Minibinder design against bacterial single-stranded DNA-binding protein

Target, bacterial single-stranded DNA-binding protein: MTIRTQQSISGFIASDPQLTQTERGDARFYARFGQENFRREDDGTFTKLETSFHNLVMYRATAERAYERFSKGDSFGAEGYLHEYSYERDGQATDGVEFVAKKIGHDTARTQYDVDRSQRSASQDTPARGQRRAFESPQKRPSTSAPALGR

Starting binder: MKRENLEKLIKLVEELLEFFEKGGNVQSKEYERKMNKIERVLQDFAIELGVLPEAEQFQDDMYRLVLKGGNQREEAIEVSRKFLKELKARL

All structures and effects on binding described here are computed predictions, not laboratory measurements.

Round 1. The predicted outcome of N36Q/L52Y is a large loss of binding. In the starting binder, Asn36 (helix 2) touches target Asp16 and hydrogen-bonds to Lys72, while Leu52 (helix 4) rests against target Tyr87. Both replacements add bulk, but the variant cannot be placed reliably and neither can be singled out. The starting design remains the template.

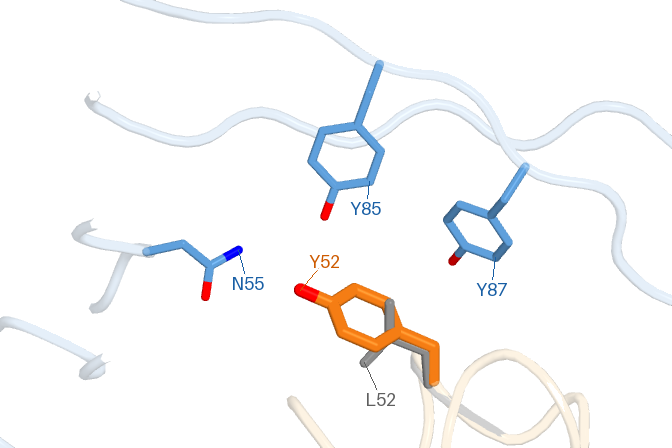
L52Y overlaid on the earlier pose near target Asn55, Tyr85 and Tyr87, with the old side chain gray, the new one orange and target residues blue. Throughout, dashed lines are the polar contacts of just the one model drawn; the description keeps to bonds found in a majority of the models.

Round 2. Predicted engagement of the target by the Q43R variant wanes. Binder Gln43 (helix 3) lies against target Gln18 and Tyr30. Arginine keeps these contacts and adds a hydrogen bond to Gln18, so the contacts do not explain the decline. The template is unchanged.

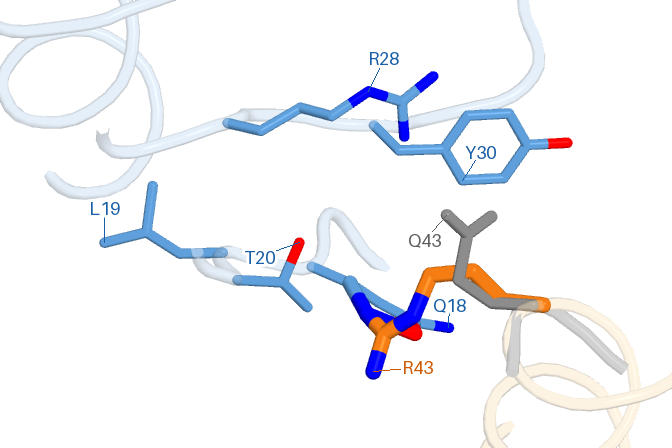
Q43R with target Gln18, Arg28 and Tyr30.

Round 3. When Q43R/E86Q is modeled, the complex is stabilized. Binder Arg43 again hydrogen-bonds to target Gln18 but leaves Tyr30, and binder Arg40 gains a salt bridge to target Asp16. Position 86 (helix 5) has no lasting target contact as either residue. Since E86Q is the only difference from round 2, it appears to help indirectly, at least alongside Arg43. Both replacements enter the template.

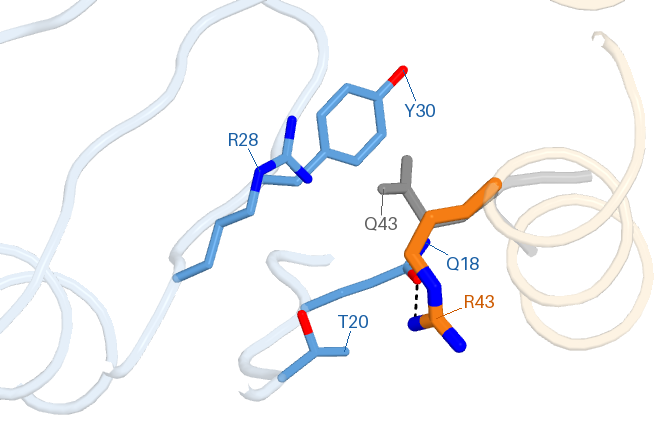
Q43R with target Gln18, Thr20, Arg28 and Tyr30.

Round 4. The computed outcome of P53W is a large loss of binding. Binder Pro53 (helix 4) sits against target Arg89, whereas the tryptophan variant finds no dependable placement. The large indole may not fit here, or the helix may need proline's backbone constraint. Pro53 stays.

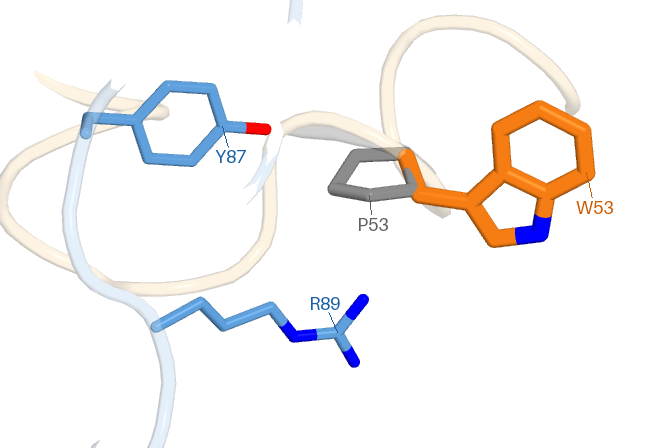
P53W overlaid on the earlier pose, with target Tyr87 and Arg89.

Round 5. Modeled engagement by the L42P variant intensifies. Leu42, in a binder loop, has no persistent target contact, and proline only grazes target Gln18. The pose shifts, however: binder Glu39 gains contact with target Ser15 and hydrogen bonds involving the Asp16 backbone and Gln18. Binder Arg43 stops resting on target Gln18, and binder Tyr63 leaves target Arg32. Proline probably helps by shaping the loop, and it joins the template.

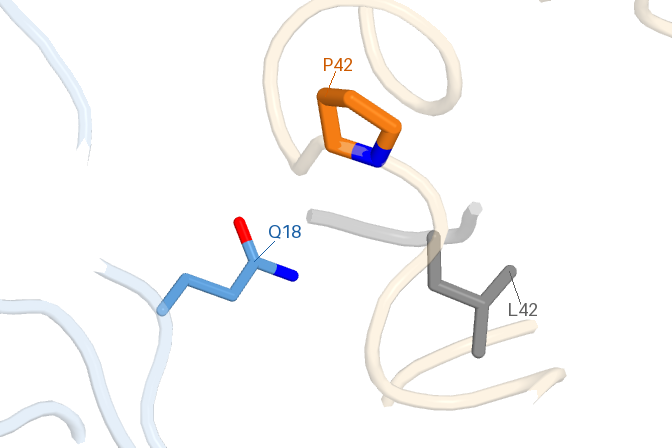
L42P beside target Gln18, with the old binder overlaid on the new pose.

Round 6. When E54Y is modeled, the complex is strongly destabilized. Binder Glu54 (helix 4) forms a salt bridge with target Arg89, and the variant has no well-defined binding position. Tyrosine lacks the negative charge, which suggests that this ion pair matters. Glu54 is kept.

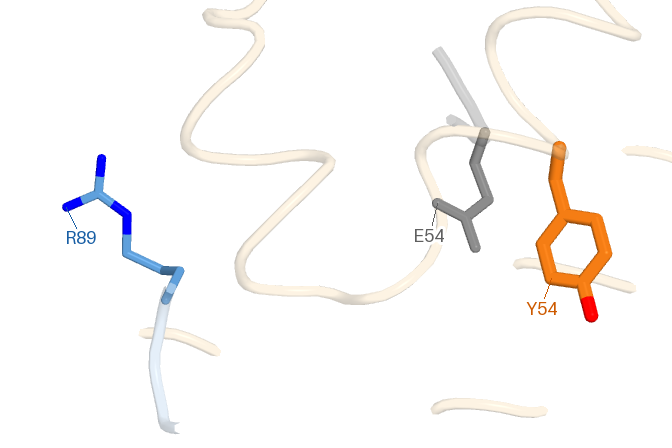
E54Y with target Arg89.

Round 7. The predicted outcome of Y63K is a large loss of binding. Binder Tyr63 (helix 4) nestles among target Phe12, Ala14, Phe53 and Lys72, while the lysine variant cannot be positioned with confidence. A flexible, charged chain is probably a poor substitute for a ring on this mostly nonpolar patch. Tyr63 stays.

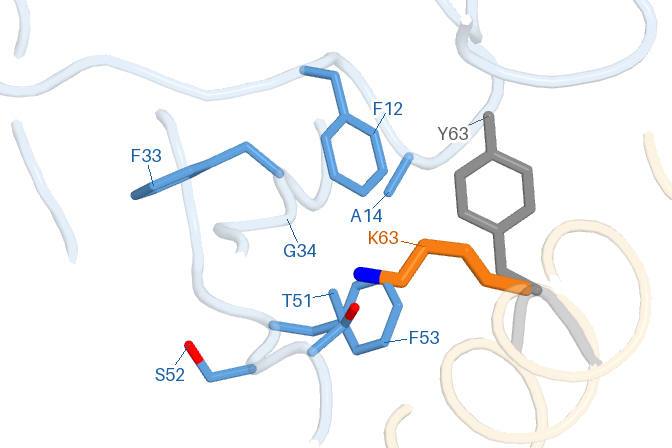
Y63K overlaid on the earlier pose, with target Phe12, Ala14 and Phe53.

Round 8. Predicted engagement by the E32F variant persists essentially unchanged. Binder Glu32 (helix 2) only brushes target Ser143, and phenylalanine leans on target Lys72 instead. The new contact seems to add little, and the replacement is not carried forward.

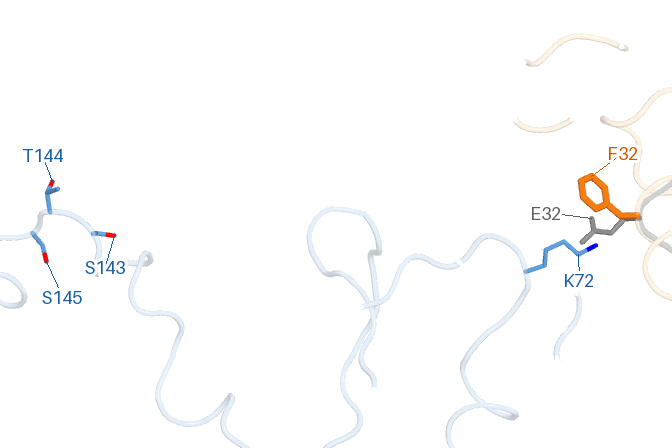
E32F with target Lys72, Ser143, Thr144 and Ser145.

Round 9. When E56G/L67Y is modeled, the complex is strongly destabilized, with no reliable arrangement. On binder helix 4, Glu56 lies against target Arg32 and forms a salt bridge with it, and Leu67 touches target Phe12 and Thr51. Glycine removes a side chain and may loosen the helix, while tyrosine may crowd its neighbors. Either could be responsible, and neither is kept.

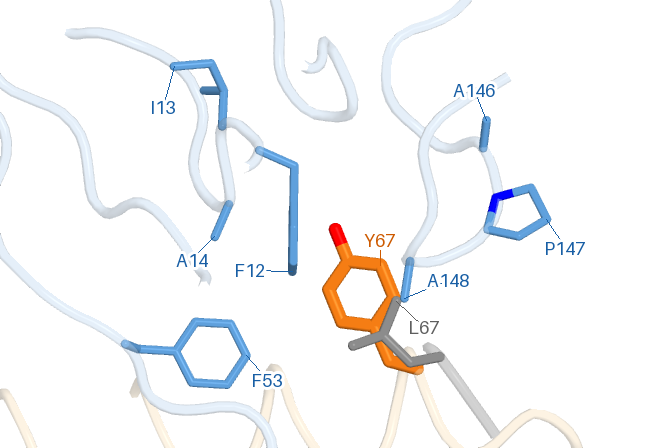
L67Y with target Phe12, Ile13, Ala14 and Phe53.

Round 10. The computed outcome of D60L/R64N is a large loss of binding. On binder helix 4, Asp60 forms a salt bridge with target Arg32, and Arg64 forms one with target Glu50 and hydrogen-bonds to the Thr51 backbone. Both also touch target Phe53. The variant has no trustworthy placement, plausibly because these complementary charges are gone, though their separate contributions are unknown. The template stands.

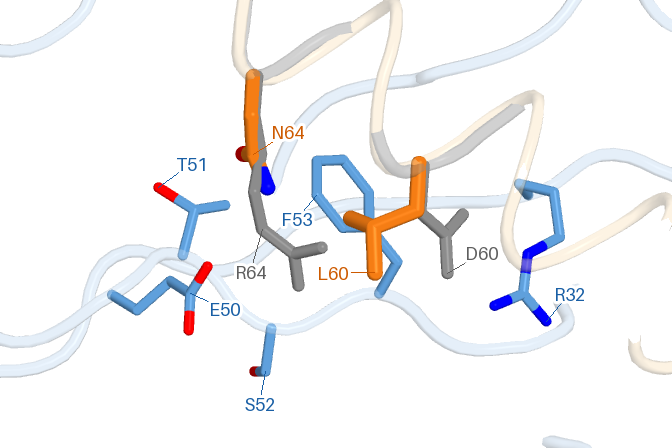
D60L/R64N overlaid on the earlier pose, with target Arg32, Glu50, Thr51 and Phe53.

Round 11. Modeled engagement by the Y63E variant wanes sharply, and its position on the target is uncertain. Glutamate could in principle pair with target Lys72, but it cannot cover Phe12, Ala14 and Phe53 as the binder's tyrosine does. With round 7, this suggests that neither charge substitutes for the ring. Tyr63 is retained.

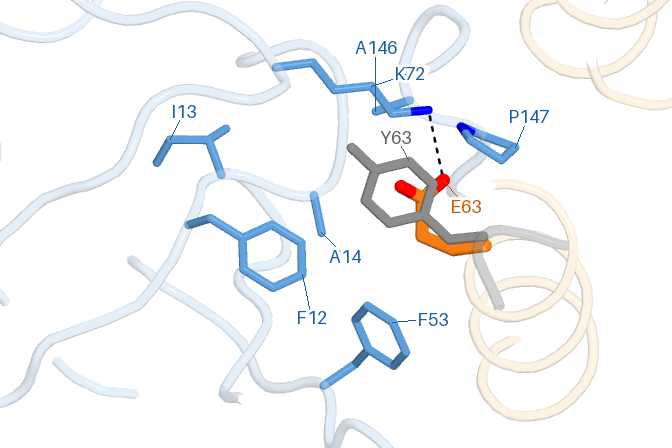
Y63E with target Phe12, Ala14, Phe53 and Lys72.

Round 12. When R43D/Y63F is modeled, the complex is strongly destabilized and has no settled geometry. In the template, binder Arg43 rests on target Tyr30, hydrogen-bonds to Tyr85 and makes a backbone hydrogen bond with Gln18, despite lying near the like-charged Arg28. Aspartate shortens this side chain and reverses its charge, while phenylalanine removes only the hydroxyl of binder Tyr63. The pair does not reveal whether phenylalanine alone is tolerated, and both are dropped.

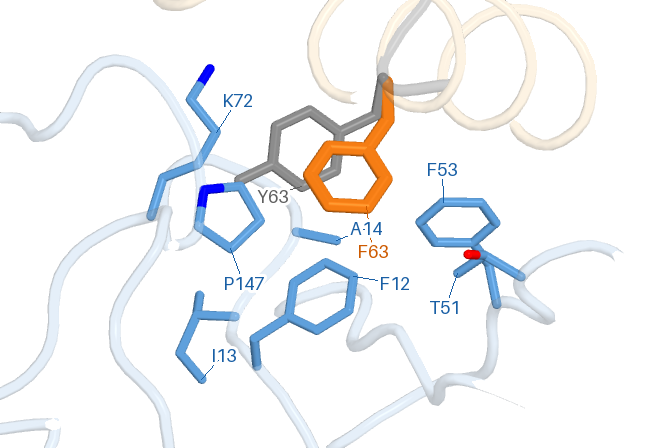
Y63F overlaid on the earlier pose, with target Phe12, Ala14, Phe53 and Lys72.

Round 13. The predicted outcome of E56R is a loss of binding. Binder Arg56 gains hydrogen bonds to target Tyr30 and Asn55, but the salt bridge with target Arg32 gives way to adjacent positive charges. The pose shifts, and binder Arg40, Val41 and Arg43 lose contacts with target Asp16, Gln18 and Tyr30, respectively. Repulsion may outweigh the new bonds. The template keeps Glu56.

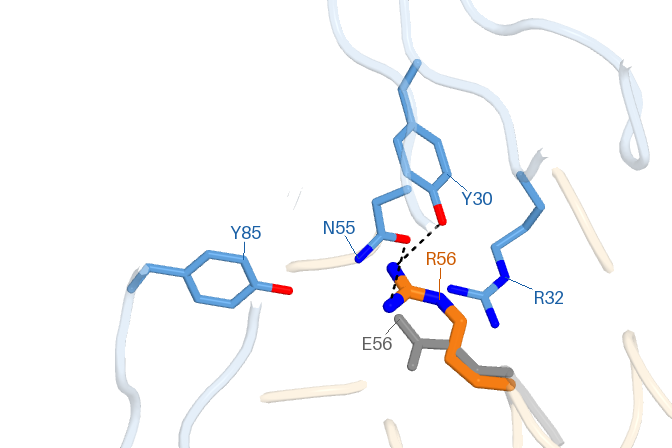
E56R with target Tyr30, Arg32, Asn55 and Tyr85.

Round 14. Computed engagement by the R40L/E54K variant wanes sharply, leaving no credible placement. Binder Arg40 (helix 2) pairs with target Asp16, and binder Glu54 with target Arg89. Neither replacement can keep its salt bridge, and lysine would face a like charge. This agrees with round 6 but does not isolate the role of Arg40. The template is unchanged.

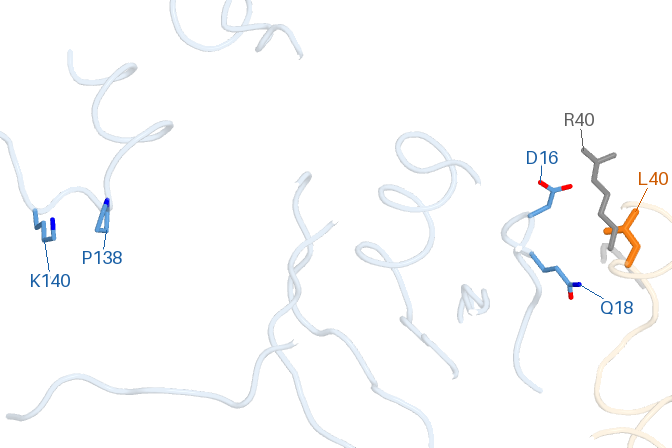
R40L with target Asp16, Gln18, Pro138 and Lys140.

Round 15. When E39T is modeled, the complex is strongly destabilized. Binder Glu39 (helix 2) touches target Ser15, hydrogen-bonds to the Asp16 backbone and forms a salt bridge with Lys72. Threonine loses these and keeps only the backbone hydrogen bond with target Gln18. The position apparently needs glutamate's reach, its charge or both, and Glu39 stays.

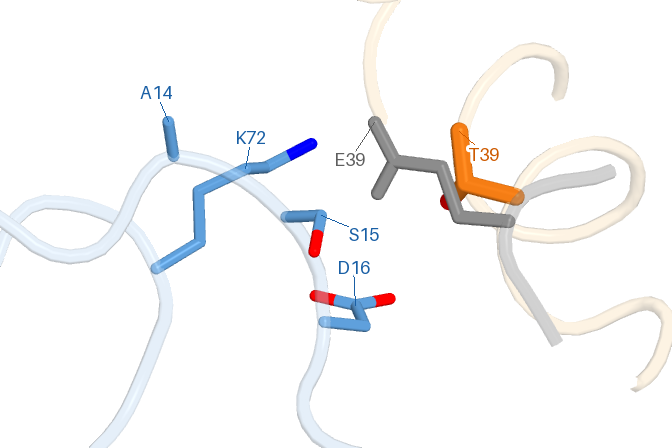
E39T with target Ala14, Ser15, Asp16 and Lys72.

Round 16. The predicted outcome of E56Q is a gain in binding. Binder Gln56 gives up the salt bridge with target Arg32 but still lies against it, and hydrogen-bonds to target Tyr30 and Asn55. Binder Arg43 also gains a salt bridge to target Glu98. The neutral amide reaches the same partners as arginine in round 13, and probably fares better because it brings no positive charge to Arg32. E56Q enters the template.

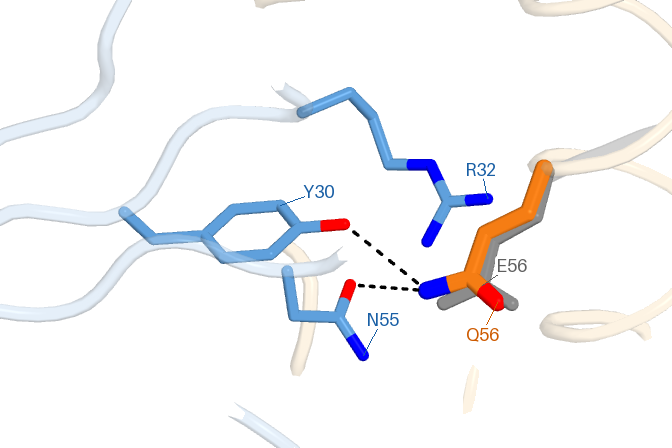
E56Q with target Tyr30, Arg32 and Asn55.

Round 17. Modeled engagement by the Q27L variant persists about unchanged. This binder loop position makes no sustained target contact as glutamine or leucine, which likely explains the indifference. The replacement is not kept.

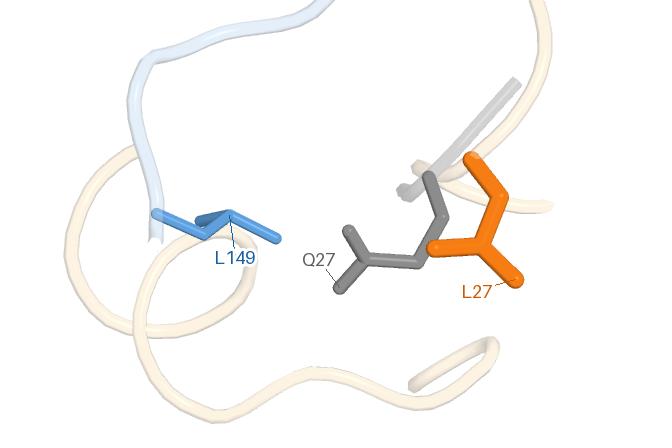
Q27L with target Leu149.

The best design is the round 16 template, L42P/Q43R/E56Q/E86Q relative to the start. It is predicted to bind far better than the starting design, with a confidently modeled interface.

Final binder: MKRENLEKLIKLVEELLEFFEKGGNVQSKEYERKMNKIERVPRDFAIELGVLPEAQQFQDDMYRLVLKGGNQREEAIEVSRKFLKQLKARL

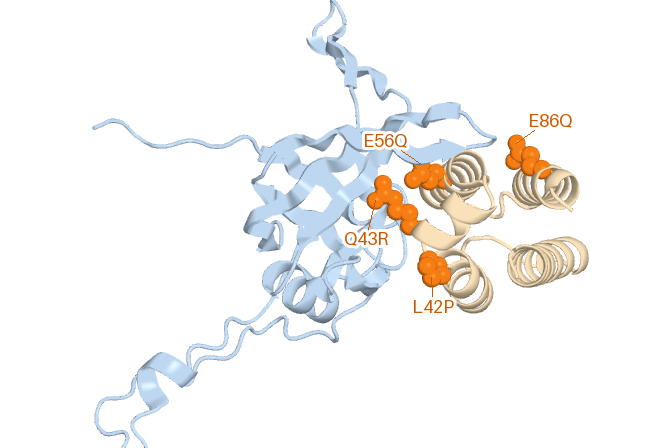
The final complex, with the target pale blue, the binder pale orange and side chains that differ from the start as orange spheres.

The predictions favor a binder that covers the target's Phe12, Ala14 and Phe53 patch with an aromatic ring, here Tyr63, with Leu67 alongside, and that matches the charges around it. The clearest charge preferences are binder Glu39 facing target Lys72 and binder Glu54 facing target Arg89. Binder Arg40, Asp60 and Arg64 pair with target Asp16, Arg32 and Glu50, although they are changed only in combinations.

At binder position 56, the models prefer a neutral amide that reaches target Tyr30 and Asn55. They also favor proline at binder positions 42 and 53. Binder Arg43 reaches target Tyr85 and Glu98 in the final design, but its predicted benefit appears only in company with E86Q.

The changes to avoid in the binder are a charged residue at 63, a positive charge at 56, tryptophan at 53 and loss of the glutamate at 39 or 54. Hydrophobic replacements at the peripheral positions 27 and 32 bring no predicted gain.